A three-helix minibinder against a bacterial PIN domain

A tyrosine on one helix of this bacterial PIN domain-containing protein offers a binder both an aromatic face and a hydrogen-bonding hydroxyl. Here it is approached by a 65-residue minibinder. All structures and binding effects are computational predictions, with no experimental measurement behind them.

Target sequence: MELIDTNIILRYLVNDDDNFYNKAKNILKEAEIGKRKIQVKVVVIAECCYVLESFYKKSKEEIASAMEVFLSQRWLKVEDRSALLSMWNNFRQNLHFVDCYLLALAGTNKYKIITFDKELNKKSEANN

Starting binder sequence: SSKKEAMKLVRKIFKVMKAGKLTKKVAKEYIKELKKLIKKNKKDKDLVKLLKYMIEFIEKIIAMQ

Backbone model:
Amino acid sequence: MELIDTNIILRYLVNDDDNFYNKAKNILKEAEIGKRKIQVKVVVIAECCYVLESFYKKSKEEIASAMEVFLSQRWLKVEDRSALLSMWNNFRQNLHFVDCYLLALAGTNKYKIITFDKELNKKSEANN
Amino acid sequence: SSKKEAMKLVRKIFKVMKAGKLTKKVAKEYIKELKKLIKKNKKDKDLVKLLKYMIEFIEKIIAMQ
Repeated sequence: MELIDTNIILRYLVNDDDNFYNKAKNILKEAEIGKRKIQVKVVVIAECCYVLESFYKKSKEEIASAMEVFLSQRWLKVEDRSALLSMWNNFRQNLHFVDCYLLALAGTNKYKIITFDKELNKKSEANN
Repeated sequence: SSKKEAMKLVRKIFKVMKAGKLTKKVAKEYIKELKKLIKKNKKDKDLVKLLKYMIEFIEKIIAMQ
């Protein structure tokens, strides 16, 4: 089992350097055909979203759409798959990544969120 | 440059997060560094925005602990 890091995912999604893109694409192709087993951690996706928005100036819609496609690849071992796949509509609504993830995690596991953050608490109650 | 300095700090913070070593004490130190960069660069609105966003990220991560 291998952990994929942020720079490989970013090179694949942005495709701003053909050499790095082709290397990232080949790694993901090898996972697709079963030659390697790749795990995707939530913190790596968080870093991807931060970098895409802050340094590549991608919109929340662009990021959400790219992540939905990328994370739906069944040959990837995605951490908290149900939550991480279901968080993107809240992300499109300008909620912070961490809040989107917590709301998705709580919703998919029927957890209650304990928080002093009034906006997060309100969103959590609306989902119940 | 200040943008280059910010990028280096952000990468270091995420490296610490990925290692599972972002304690509340370490987080307070990084927030202090980020605030110093904000103050140094307050006329660069885009840089200030991304640095504030990083502070918010750190605050939300430590609130989960």

That tyrosine is the target's Y50. In the starting model, the binder's V10 and F14 meet it from helix 1, and L50, Y53, M54 and F57 from helix 3. To one side, binder M7 lies against target F55. To the other, binder F57, I61 and M64 cover target V98. Two binder lysines add salt bridges, K18 to the target's D5 and E47, and K60 to its D99 and D117. Each mutant is made from the current lead, initially this design, and edits always name binder residues.

Here is what M7->Q/F14->Y does to the binder: it sharply lowers predicted affinity. Both helix 1 residues make nonpolar contacts in the lead, M7 with target F55 and F14 with target E47 and Y50. The mutant has no reliable docked model. An amide and a hydroxyl may be costly to bury here, though their effects cannot be separated.

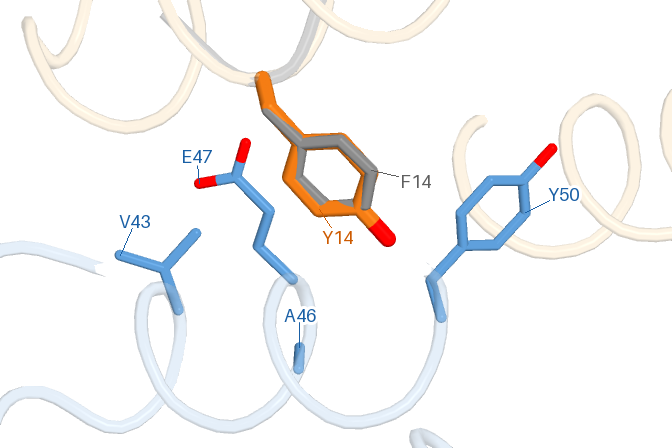
F14->Y beside target V43, A46, E47 and Y50, with the old side chain gray, the new one orange and the target's residues blue. In every panel, a dashed line is a polar contact in that particular model; the text goes by what most predictions agree on, which may be fewer bonds.

In silico, the affinity of F14->K/Y53->E/F57->Y falls far below that of the current lead. All three original rings touch target Y50, and binder F57 also reaches the target's A46, H96, F97 and V98. No dependable binding mode emerges. Replacing two rings with charges and adding a hydroxyl to the third plausibly spoils the nonpolar core of the interface.

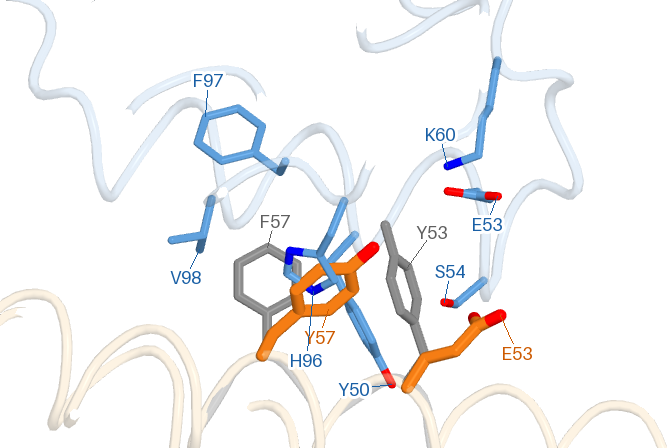
F57->Y and Y53->E, laid onto the earlier design's pose, near target Y50, E53, H96 and V98.

K3->R/Y53->L against the current lead is predicted to be much weaker. Binder K3 only grazes target F55, and arginine keeps its charge. Binder Y53 lies against the target's Y50 and H96 and hydrogen-bonds to its E53, a bond leucine cannot make. The tyrosine is thus the likelier loss, although the mutant's placement is too uncertain to confirm it.

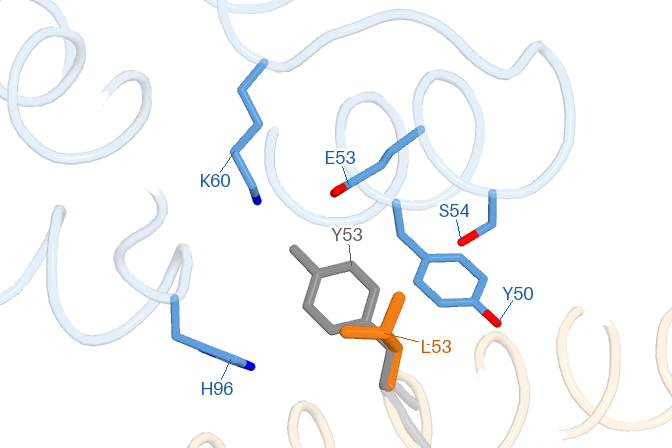
Y53->L near target Y50, E53, S54 and H96.

Modelling places K18->M/Y53->H far below the current lead. Methionine touches target V43 and V44 but gives up the lysine's salt bridges to target D5 and E47. Histidine stays against target Y50 and hydrogen-bonds to target S54, losing the tyrosine's links to target E53 and H96. Binder R11 picks up a bridge to D5, but the new contacts apparently do not repay the lost ones.

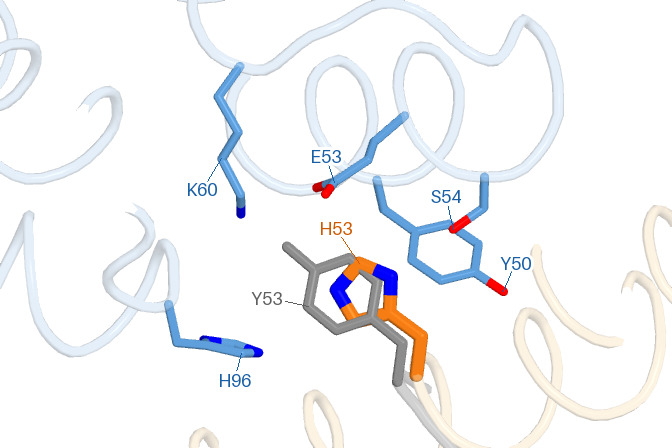
Y53->H near target Y50, E53, S54 and H96.

Toward this target, V10->K/F14->H/M64->N is expected to be a far worse binder than the current lead. The edits put polar groups at three greasy contacts: V10 with target Y50 and F55, F14 with target E47 and Y50, and M64 with target V98 and L102. The mutant cannot be docked with confidence, perhaps because these groups would shed water without finding partners.

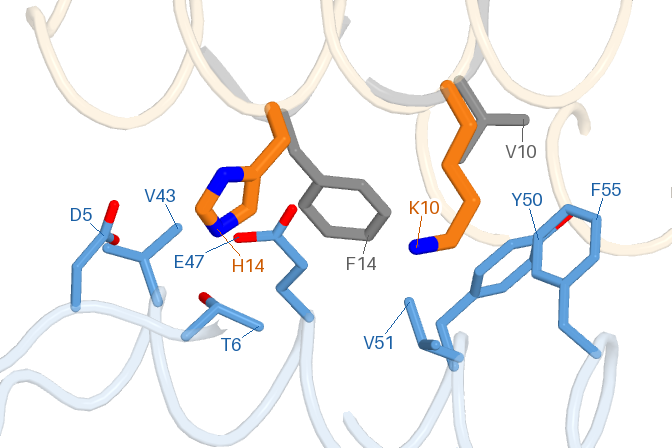
V10->K and F14->H, laid onto the earlier design's pose, near target E47, Y50 and F55.

The effect of L50->F/I58->V is a steep drop in predicted affinity. Binder L50 rests against the target's S54 and F55, close enough for a backbone hydrogen bond with its Y50, while I58 has no lasting target contact. No trustworthy complex results. A rigid ring may crowd this close approach, or the smaller valine may loosen the binder's own fold.

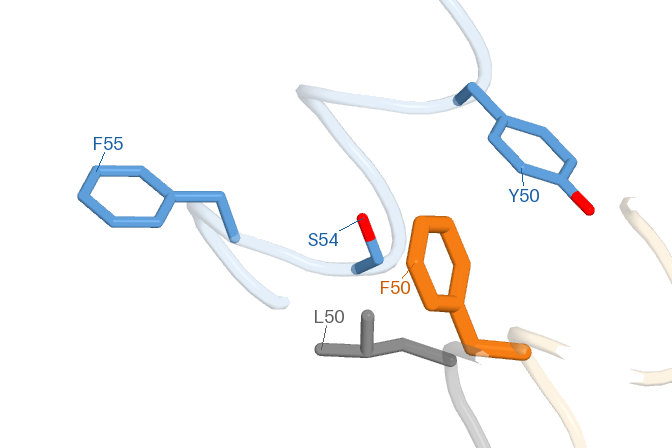
L50->F near target Y50, S54 and F55.

In silico, the affinity of V16->T/L50->A improves on that of the current lead. Alanine gives up the contacts with target S54 and F55 but keeps the backbone hydrogen bond with target Y50. Binder F14 now reaches target A46, K18 bonds to target T6, and K3 settles on target F55, while binder Y53 loses its bond to target E53. A smaller side chain may let the helices seat better, though the edit at 16, which is off the interface, could contribute. Both edits are carried forward in the new lead.

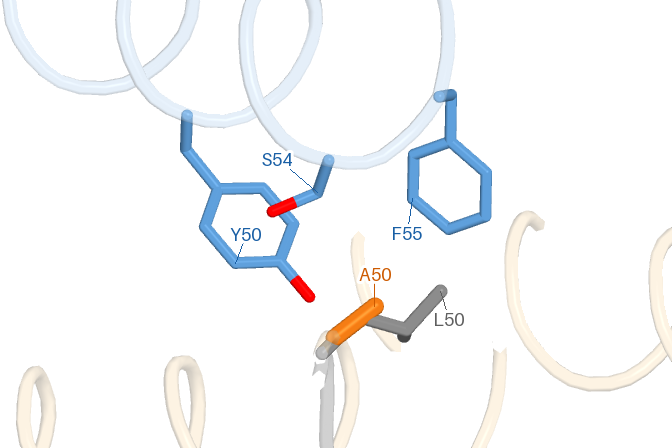
L50->A near target Y50, S54 and F55.

K3->A/K18->F/L51->Q, compared with the current lead, is much weaker in prediction. Phenylalanine lies on target K41 and V43 but cannot replace the lysine's bonds to target D5, T6 and E47. Alanine mostly lets go of target F55. Glutamine gains a hydrogen bond to target Y50 and binder R11 bridges to both acids, yet these do not rescue the mutant. As with methionine, a nonpolar residue at 18 seems ill suited to an acidic patch.

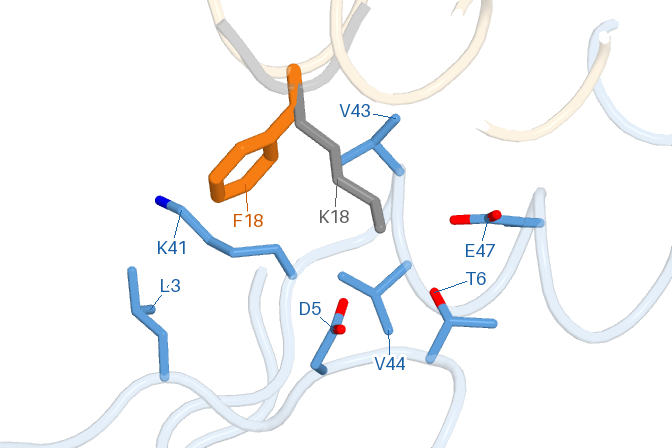
K18->F near target D5, T6, K41, V43 and E47.

The calculation places M54->F/I61->F/I62->N about level with the current lead. Binder F54 takes over the methionine's contact with target Y50, F61 only brushes target V43 and V98, and position 62 stays off the target. The binder gains hydrogen bonds from Y53 to target K60 and from E56 to target H96, but its F57 slips off target Y50 and H96. Gains and losses may cancel, and the lead stands.

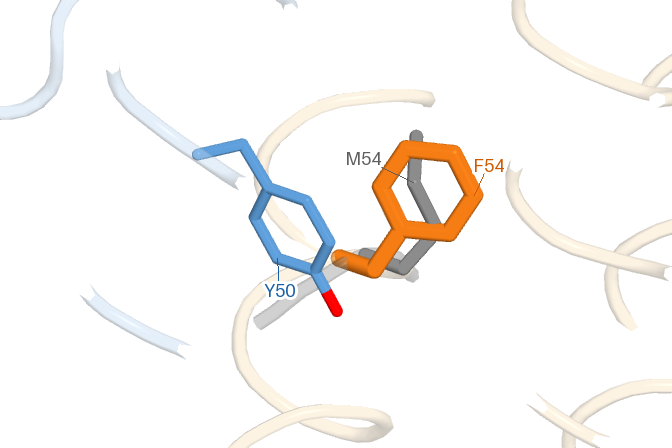
M54->F beside target Y50.

For this target, M7->V/F14->L/K60->A is predicted to be a much poorer binder than the current lead. Each edit shrinks an interface side chain. In the lead, M7 reaches target F55, F14 covers target A46, E47 and Y50, and binder K60 lies along target H96 and V98 while pairing with D99 and D117. Alanine can make neither salt bridge, but with no credible pose the blame cannot be divided.

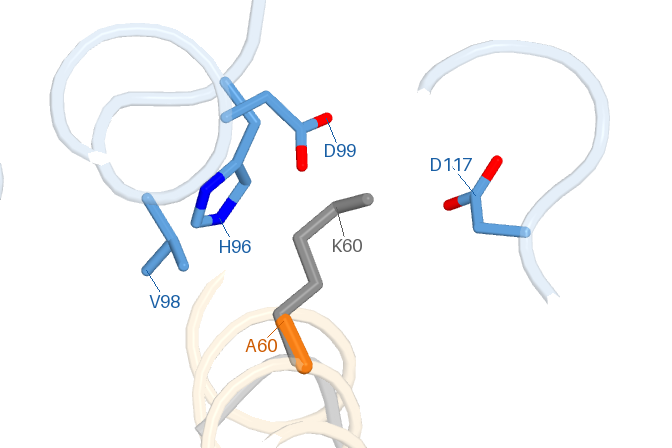
K60->A, laid onto the earlier design's pose, near target H96, V98, D99 and D117.

What V10->F/F14->L does is lower predicted affinity greatly. Both positions, a helical turn apart, touch target Y50 in the lead, and the mutant finds no convincing orientation. The pair remains hydrophobic and still includes a ring, so the result suggests that shape matters as well as greasiness, with a compact side chain at 10 and the flat one at 14.

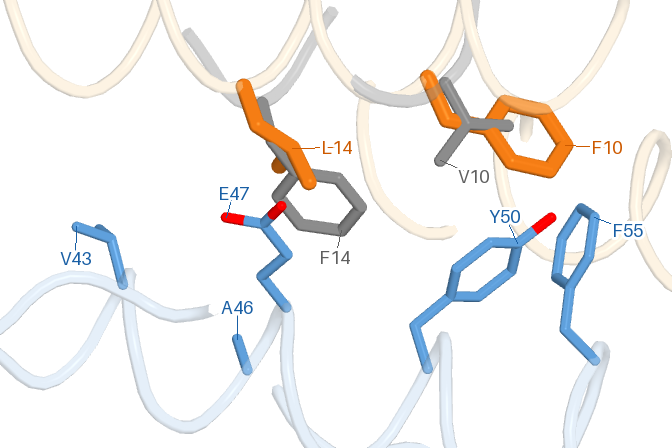
F14->L and V10->F near target A46, E47, Y50 and F55.

In silico, the affinity of A50->V/M54->I declines far below that of the current lead. Binder A50 supplies the backbone bond with target Y50 and M54 leans on the same tyrosine, but the mutant's position is unresolved. Valine and isoleucine both branch at the beta carbon, which suits a helix less well and may put bulk just where the tyrosine approaches.

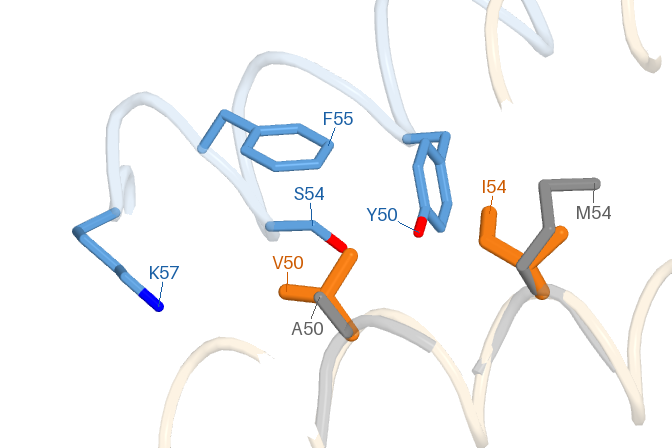
A50->V and M54->I, laid onto the earlier design's pose, near target Y50, S54 and F55.

K24->E/M54->F/I61->F against the current lead is predicted to be stronger. Binder F54 again meets target Y50, and F61 is only lightly in touch with target V98. Binder Y53 now lies against target E53 and hydrogen-bonds to both it and target K60, while binder F57 withdraws from target Y50, H96 and F97. The same two phenylalanines gave only a tie alongside I62->N, so either that edit was a burden or K24->E helps from helix 2. Neither position contacts the target, and the interface does not settle which. All three edits are carried forward in the new lead.

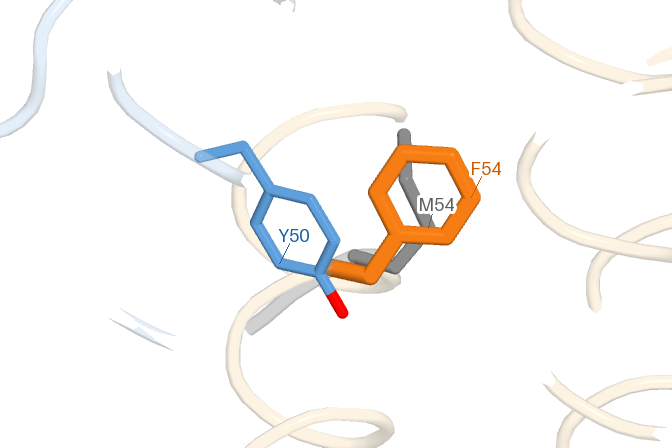
M54->F next to target Y50.

Computation puts K15->Q/D46->E/E59->K roughly level with the current lead. Binder positions 15 and 59 hold no steady contact before or after, and glutamate at 46 preserves the aspartate's salt bridge to target K57, so either acid seems to serve. Binder E56 loses its hydrogen bond to target H96 at no evident net cost. The lead is unchanged.

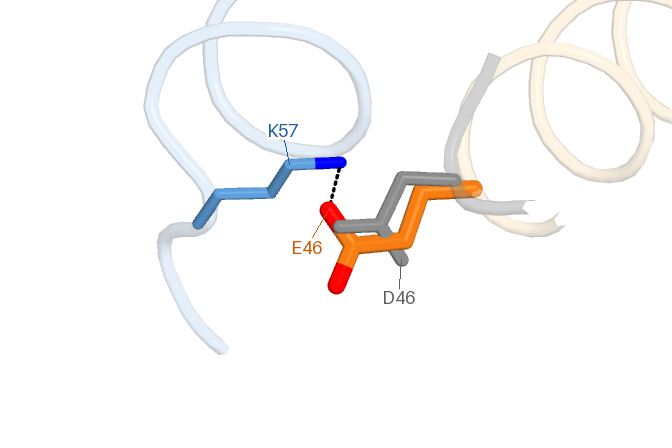
D46->E beside target K57.

With respect to the target, M7->Y/K18->E/M64->L is modelled as a far worse binder than the current lead. Tyrosine adds target V51 to the F55 contact, while leucine keeps target V98 and L102 but loses Y101. Glutamate at 18 sits close to target D5 and E47, turning attraction into repulsion. Binder R11 and K15 form salt bridges in that patch, but the reversed charge remains the most plausible cause.

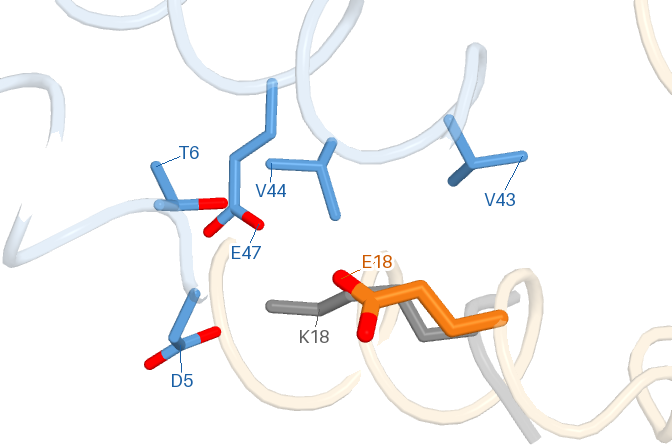
K18->E near target D5, V43 and E47.

The result of M7->F/A50->E/F54->L is a large fall in predicted affinity. Binder F7 still touches target F55 and L54 still touches target Y50. Glutamate at 50 keeps the backbone bond and adds contact with target S54 and a salt bridge to target K57. However, binder Y53 loses its hydrogen bonds to target E53 and K60. The edits may shift helix 3 enough to trade a valuable network for a less useful ion pair.

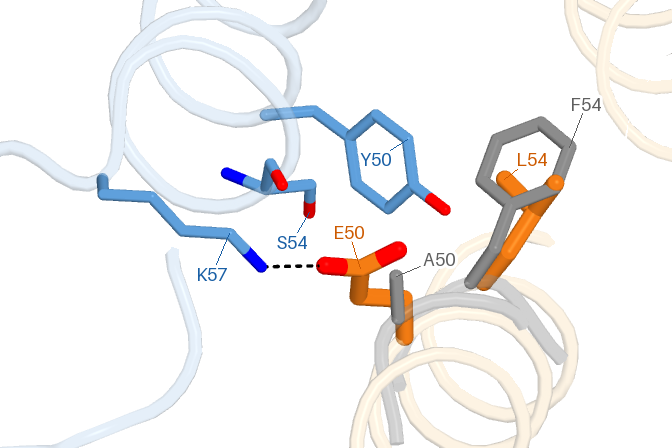
A50->E and F54->L near target Y50, S54 and K57.

In silico, the affinity of S2->G/K36->A/K42->S is on par with that of the current lead. These binder positions, in helix 1, helix 2 and a loop, make no persistent target contact in either form, which probably explains the tolerance. The edits are not kept.

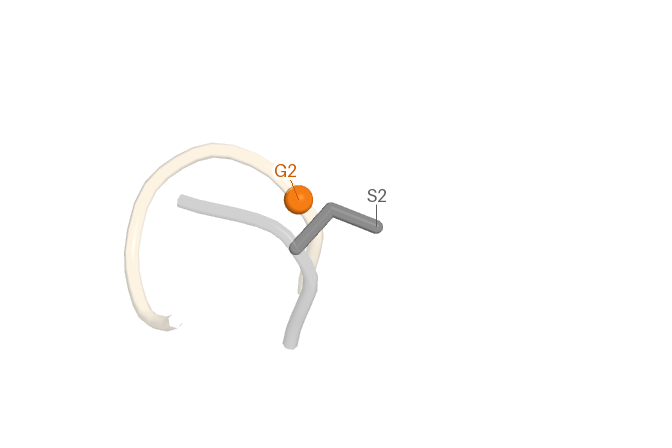
S2->G, with no target residue close enough to be drawn.

The best design overall is the one carrying V16->T/K24->E/L50->A/M54->F/I61->F. It is predicted to bind better than the start, and its interface is modelled with confidence.

Final binder sequence: SSKKEAMKLVRKIFKTMKAGKLTEKVAKEYIKELKKLIKKNKKDKDLVKALKYFIEFIEKFIAMQ

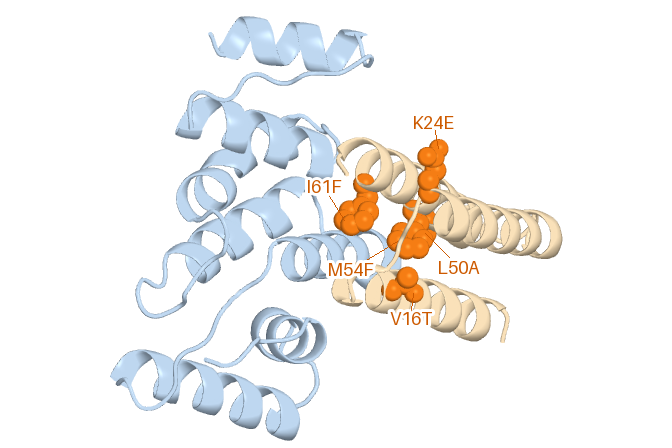
The whole final complex, with the target pale blue, the binder pale orange and the side chains that differ from the start as orange spheres.

Since every mutant combines edits, the preferences at single positions are inferences. The predictions favor a close-fitting nonpolar surround for target Y50: a compact valine at binder position 10, phenylalanine at 14, phenylalanine or methionine at 54, and alanine at 50, where the backbone makes a hydrogen bond. They favor tyrosine at binder 53, with its ring against target Y50 and H96 and its hydroxyl available to target E53 and K60. The flanks are covered by binder M7 on target F55, F57 on target A46 and V98, and M64 on target V98, Y101 and L102.

Around this core, the predictions favor complementary charges: lysine at binder 18 for target D5 and E47, lysine at binder 60 for target D99 and D117, and either acid at binder 46 for target K57. They disfavor polar groups in place of the core's nonpolar ones, replacing F14 or Y53, enlarging position 10 or the alanine at 50, and a nonpolar or acidic residue at 18. Several positions away from the interface tolerate change, but an added contact seldom appears to make up for disturbing the fit around target Y50 or the charge pairs beside it.